Designing a minibinder against IMP cyclohydrolase

This site on IMP cyclohydrolase from Lentisphaerota mixes exposed nonpolar side chains with amides, hydroxyls and charges of both signs. A binder has to cover the greasy surface while compensating the polar groups it takes out of water. Every structure and effect described here comes from a prediction model, and real binding may differ.

The target sequence, possibly one domain of the enzyme: MYIGRIVAIARTRDGRGAALYRVSSRSFPNRMAQTLADGKTVAIIPKPGFENDIHKNPYIAYNCLRFANRFAIVTNGSHTDPIAIQIEKGIPPRDALANVMLNMDFEHDSLDTPRISAVITPSGDKGWLGIVRRDALLIREFNLNPGQAYYISTYEKNRPSDNQVDNNFTPVNAQQACDFILGQGVFAEFEKPVTAVCAVAKQDGTFEFHSKDC

The starting minibinder, 69 residues long: MSLFEQFAEALKNFFRGNPKKYKKALEFLEELKNGEKSLEEVKEEFEKEFPHDDEYKYMMFLLQQLLND

Predicted structure:
């Protein structure tokens, strides 16, 4: 099943928060993750030799992972930065997602691509999933038990739901979280993975992060 | 980091594939900040310079946040 890009919020079995992002793409598979010069922002960019793809579709390159006010934020687009700015100003995550996604709307590309977002606390006890589509703006807070991951995608699995869950979230670090969203648990059945970018809280409440290109 | 500096960094990342658009966007925000142009002038120039819907919405969102402190 092809469901497009995926964001997830999760809690490790020992009670640490995780934010997970997966690029799945049929049209622009020649992309990679890159950590920016600040050492804590991760962008999706074209691979070397494919830089002109941005001129074909400007939506394909963006920051996908940022941190603000101890939260980790993953998204599928340019809305990552405004969300982080609002959260840094002290706006609660639910409200930051709603404000930004209402104002920026879905992507006005040929597919009306939804914008998806995830935000997680360092303890993973709370997280938020949000989506803006042509027909809906949906933001939801989740309470997570240890070992749970909730997810949404741009297609098919495109609403925050208690039924979009993996109850056997086994990763204990960001590298394992990347492996997990690329092809383990419920994510094993989803097609066309390109890259993953994941953050997992450490014991001190800061986040480590990792990326893995397919 | 000041709010303006955060917006400048966001603009750089948003226009990473187009340094000319980045410089122009930053110039507009500086002209508004310094009082060299009115809000209406900057809005009209953003619309003309950045006609792509996503570019326009992103710029209007940043402008609105700057004005609201």
């Amino acid at each position: 099943m092809y469901i497009g890009r995926i964001v997830a919020i999760a809690r490790t079995r020992d009670g640490r928060g995780a934010a997970l992002y997966r690029v799945s793409s049929r049209s622009f598979p020649n992309r990679m993750a890159q950590t920016l010069a600040d050492g804590k922002t991760v962008a999706i960019i074209p691979k070397p030799g494919f830089e002109n793809d941005i001129h074909k579709n400007p939506y394909i390159a963006y920051n996908c992972l940022r941190f603000a006010n101890r939260f980790a934020i993953v998204t599928n687009g340019s809305h990552t930065d405004p969300i982080a700015i609002q959260i840094e100003k002290g706006i609660p995550p639910r409200d930051a997602l709603a404000n930004v996604m209402l104002n920026m709307d879905f992507e006005h590309d040929s597919l009306d691509t939804p914008r998806i977002s995830a935000v997680i606390t360092p303890s993973g006890d709370k997280g938020w999933l949000g989506i803006v589509r042509r027909d809906a703006l949906l933001i939801r807070e989740f309470n997570l038990n240890p070992g749970q991951a909730y997810y949404i995608s741009t297609y098919e699995k495109n609403r925050p739901s208690d039924n979009q869950v993996d109850n056997n979230f086994t990763p204990v670090n960001a590298q394992q979280a990347c492996d997990f969203i690329l092809g383990q648990g419920v994510f094993a059945e989803f097609e066309k993975p390109v890259t993953a970018v994941c953050a997992v809280a450490k014991q001190d409440g800061t986040f480590e992060f990792h990326s893995k290109d397919c | 980091m000041s709010l303006f500096e955060q917006f400048a960094e966001a603009l750089k990342n948003f226009f990473r594939g187009n340094p000319k658009k980045y410089k122009k966007a930053l110039e507009f925000l500086e002209e508004l900040k310094n009082g060299e142009k009115s809000l209406e002038e900057v809005k009209e120039e953003f619309e003309k310079e950045f006609p792509h819907d996503d570019e326009y919405k992103y710029m209007m969102f940043l402008l609105q946040q700057l004005l609201n402190d």

The binder meets the target mainly through helices 1 and 4. Each candidate is made from the current lead, initially the starting design, and compared with it.

The first candidate is N13S/Q65D. N13, in helix 1, grazes target L36 and N63, while Q65, in helix 4, hydrogen bonds to target Q86. The pair is predicted to be very damaging. The binder no longer has a reliable placement, so there are no new contacts to interpret, and neither mutation can be singled out.

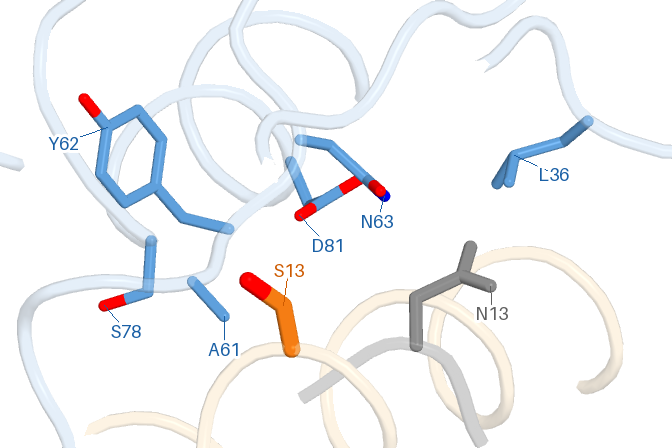
N13S near target L36, N63 and D81, with the old side chain gray, the new one orange and target residues blue. Each close-up shows one of several predicted models, with close polar atoms joined by dashes; the description keeps to bonds found in a majority of the models.

Next comes R16I/Y58V. The binder's loop residue R16 lies against target Y62 and hydrogen bonds to N63, and its Y58 rests on target S78, P82 and M104. Predicted affinity is far lower. The docking becomes uncertain, perhaps because short, branched side chains cannot span the same gaps, though either mutation could be responsible.

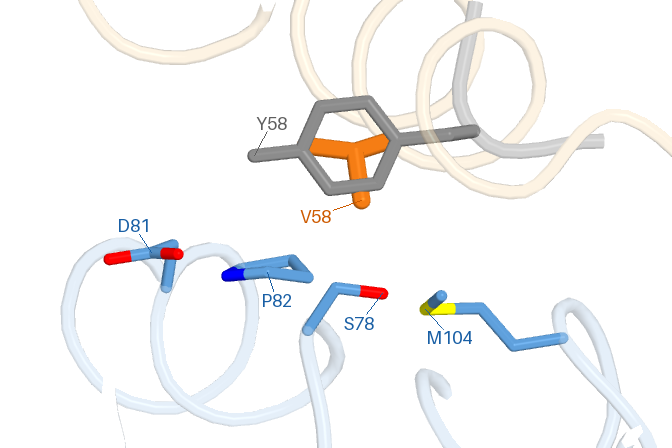
Y58V beside target S78, D81, P82 and M104.

D53P/D54E alters neighbors in helix 4. D53 touches and hydrogen bonds to target H108, while D54 leans on target Y59 and forms a salt bridge with R115. This is predicted to be helpful and becomes the current lead. P53 has no consistent partner, E54 keeps the old contacts and adds a hydrogen bond to target S78, and binder Q6 settles against target I85. Proline may steady the beginning of the helix, but the two contributions cannot be separated here.

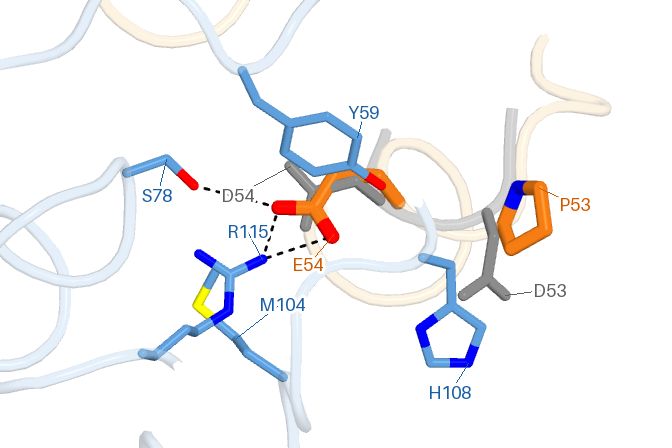
D53P and D54E with target Y59, S78, H108 and R115.

In L3Y/H52L, the original leucine brushes target I85 and K89, and the loop histidine sits against target P58 and Y59. The combination is predicted to weaken binding and is dropped. Y3 contacts target K89, while L52 keeps target P58 but loses Y59. That lost ring contact may be the cost, although the new tyrosine could also contribute.

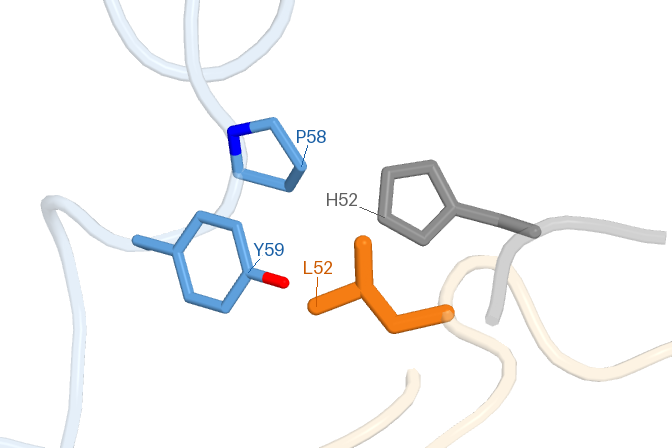
H52L next to target P58 and Y59.

Q6K replaces the helix 1 glutamine lying on target I85. Predicted affinity is higher, and the mutation is carried forward. K6 keeps that contact and adds a salt bridge to target E88. Lysine probably suits the spot because its methylenes cover the isoleucine while its amine reaches the acid.

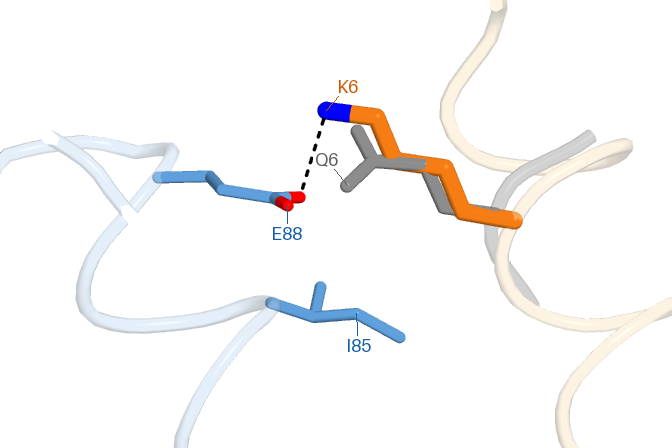
Q6K with target I85 and E88.

R16K/P53S changes the arginine that hydrogen bonds to target N63 and the proline, which in the current lead rests on target H108. The pair is predicted to be severely harmful, and no dependable complex emerges. Lysine preserves charge but lacks arginine's flat array of hydrogen bond donors, and serine loosens the backbone. Either could matter.

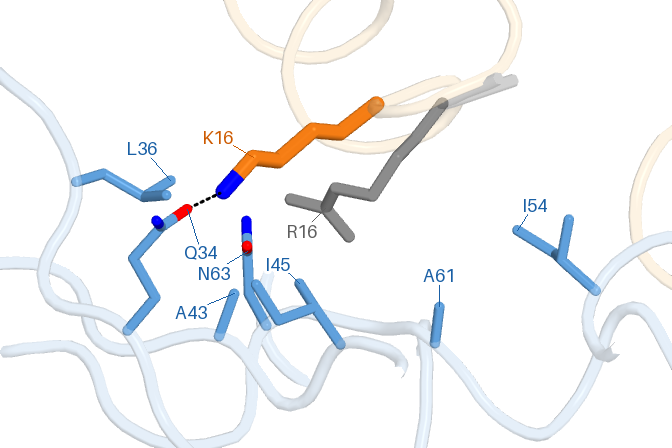
R16K among target L36, I45, I54 and N63.

Q65D now appears alone, replacing the amide that hydrogen bonds to target Q86. It is predicted to be harmful, so glutamine stays. Yet D65 retains the hydrogen bond, both it and binder D69 form salt bridges with target K89, and binder F61 gains contact with target Q86. These contacts do not explain the loss; the cost of desolvating a carboxylate is one possibility.

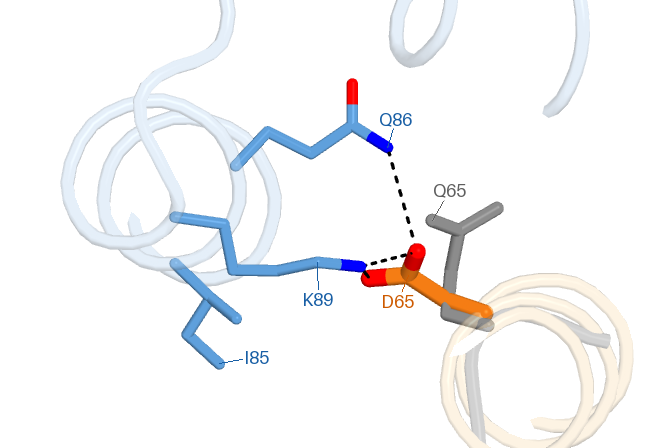
Q65D near target I85, Q86 and K89.

F61M exchanges the helix 4 ring that covers target P82, V100 and N103. Predicted affinity is lower. Methionine reaches the same residues plus target M104, but its surroundings shift. Binder K57 trades its salt bridge with target D105 for hydrogen bonds to H108 and the M104 backbone, binder Y58 bonds to target D81, and binder K6 leaves target I85. A rigid ring probably fills this patch better than a flexible chain.

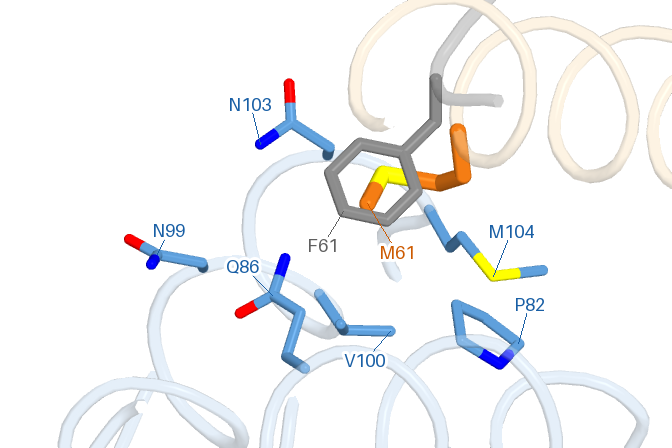
F61M against target P82, V100, N103 and M104.

F7I/N13S changes two helix 1 residues, F7 resting on target I85 and N13 on target N63. The pair is predicted to be advantageous and joins the current lead. I7 only skims I85, whereas S13 hydrogen bonds to N63. Binder K6 and L62 also close in on target E88 and P82, respectively. Smaller side chains may let the helices seat better, though neither mutation can take sole credit.

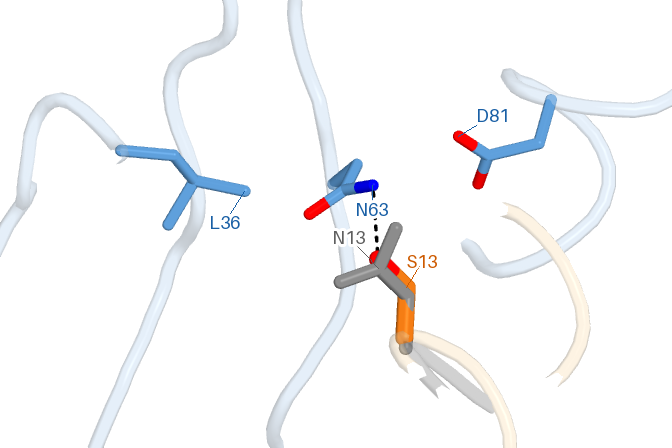
N13S with target L36, N63 and D81.

Y58H swaps the ring seated on target S78, P82 and M104. It is predicted to weaken binding greatly. H58 still touches S78 and M104, and hydrogen bonds to the serine, but loses P82. Binder E54 also loses its bond to target S78, and binder F61 its contact with target N99, despite gains elsewhere at target D81 and K89. Imidazole is probably too small and polar for this seat.

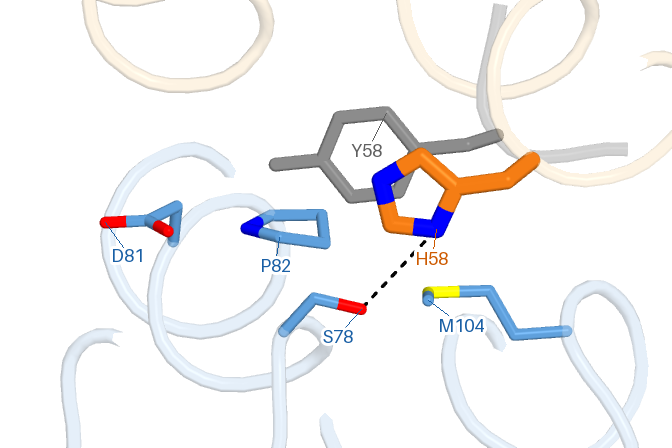
Y58H beside target S78, P82 and M104.

In I7K/E54K, the isoleucine makes only glancing contact with target I85, while the glutamate engages target Y59, S78 and R115. Predicted affinity is much lower. K7 lies on I85, and K54 contacts target P58 and Y59 and hydrogen bonds to the target backbone at P58 and A61. The R115 salt bridge is gone, as is the bond from binder Q65 to target Q86. Reversing a charge near arginine is a likely cause, though K7 may share the blame.

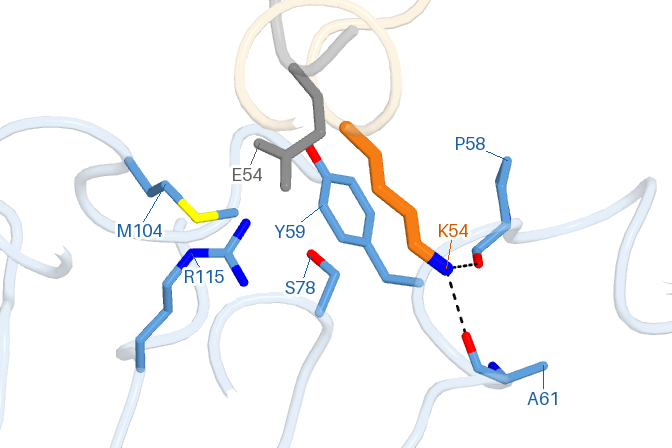
E54K near target P58, Y59, A61 and R115.

E54D shortens that same glutamate, which touches target Y59, hydrogen bonds to S78 and pairs with R115. This return to the starting residue is predicted to strengthen binding and is kept. D54 gives up S78 and R115 but nestles against target Y59, E107 and H108, hydrogen bonding to Y59 and to the side chain and backbone of H108. Binder H52 also engages H108, and binder A10 meets target D81. The shorter acid seems to fit this target loop better, so the earlier gain from D53P/D54E may have come from the proline.

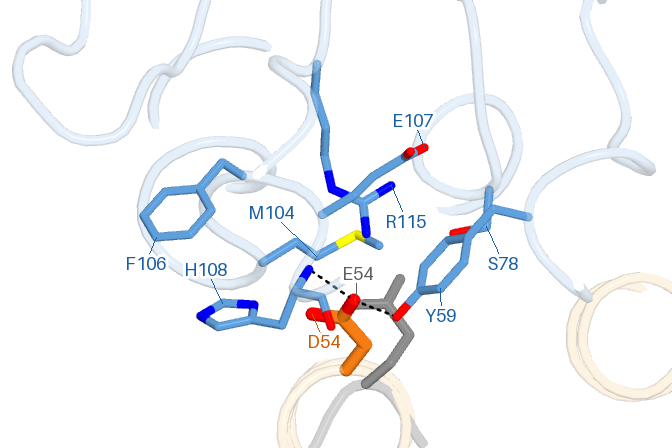
E54D with target Y59, E107, H108 and R115.

Y58F removes the hydroxyl from the tyrosine on target S78, P82 and M104. The mutation is predicted to be tolerated, with essentially no change, and the current lead keeps tyrosine. F58 makes the same contacts, which suggests that the six-membered ring matters more than its hydroxyl.

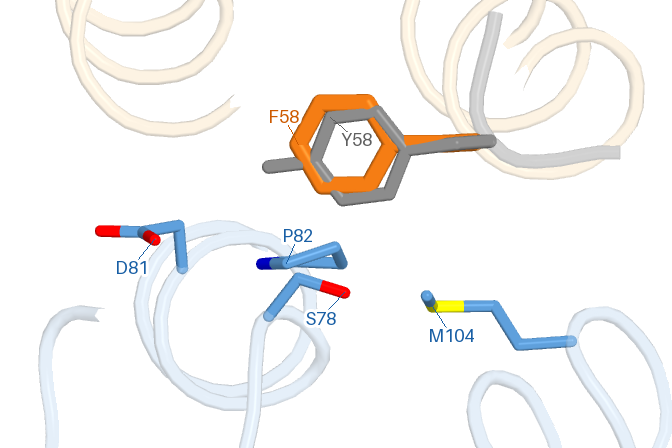
Y58F against target S78, P82 and M104.

E41Q/D54E involves a helix 3 glutamate with no regular target partner and the aspartate held by target Y59, E107 and H108. The pair is predicted to be damaging. Q41 remains unengaged, while E54 keeps Y59 and returns to target R115, and binder H52 and P53 both let go of H108. Losing that loop probably outweighs the recovered salt bridge.

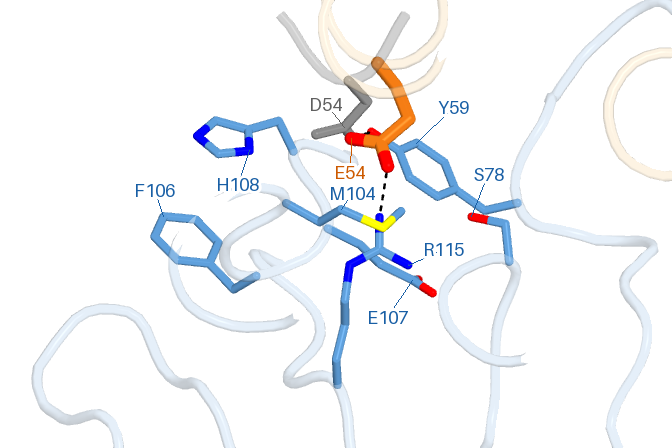
D54E near target Y59, H108 and R115.

D54E/Q65D changes the same aspartate along with the glutamine that now hydrogen bonds to target Q86 and K89. Predicted affinity is lower. E54 contacts target Y59, S78 and R115, and D65 has only a salt bridge to target K89. Binder H52 releases target H108, and binder R16 leaves target I54. Both mutations trade hydrogen bonds for ion pairs, apparently a poor exchange here, although their shares are unknown.

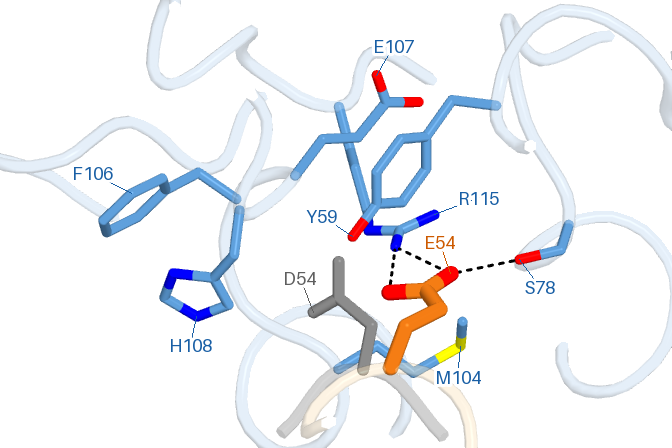
D54E beside target Y59, S78, H108 and R115.

Q65R puts a long, positive side chain in place of the amide bonded to target Q86 and K89. It is predicted to be harmful. R65 scarcely reaches Q86, and binder K6 sits less closely on target E88, although binder D69 pairs with target K89. The lost hydrogen bonds, and perhaps repulsion from K89, would account for this.

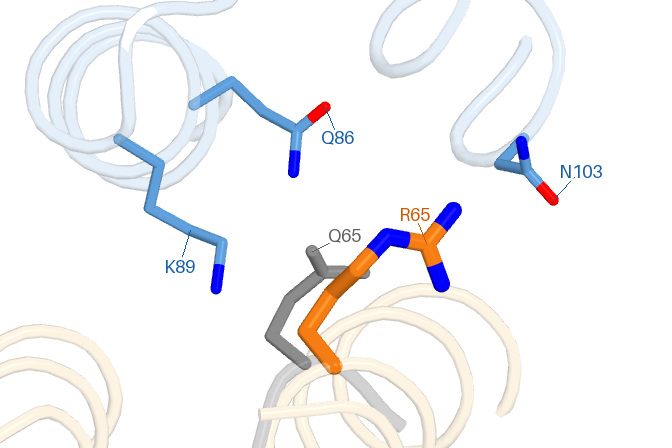
Q65R with target Q86, K89 and N103.

The best design overall is the one produced by E54D. It differs from the start by Q6K/F7I/N13S/D53P, has far higher predicted affinity, and forms a confidently modelled interface.

Its sequence: MSLFEKIAEALKSFFRGNPKKYKKALEFLEELKNGEKSLEEVKEEFEKEFPHPDEYKYMMFLLQQLLND

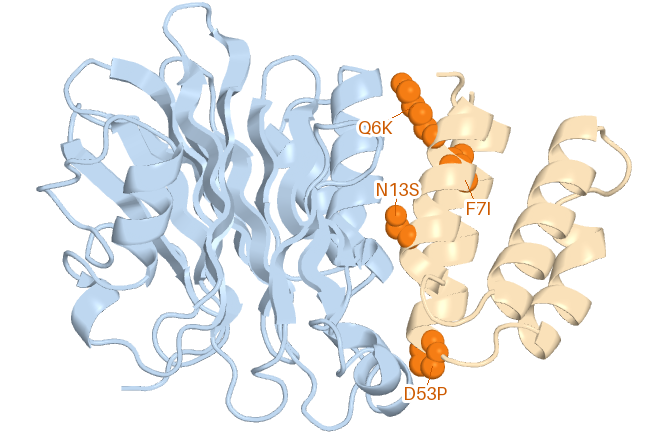
The whole final complex, with the target pale blue, the binder pale orange and side chains that differ from the start as orange spheres.

The predictions favor an aromatic center on binder helix 4, with tyrosine or phenylalanine at 58 over target S78, P82 and M104, and phenylalanine at 61 over target P82, V100 and N103. Around it, they favor a short acid at binder position 54, working with H52 and P53 to hold target H108, and a neutral amide at 65 for target Q86 and K89. Binder K57 also pairs with target D105, though it is never varied. Along helix 1 and the following loop, they favor lysine at 6 for target I85 and E88. Isoleucine at 7, with serine at 13 and arginine at 16 bonding to target N63, has support only from paired mutations.

The predictions argue against a smaller or more polar residue at binder position 58, methionine at 61, either charge at 65, and a longer or positive side chain at 54. An added salt bridge appears useful where it preserves existing packing, as at binder position 6, but is no reason to give up well-placed hydrogen bonds.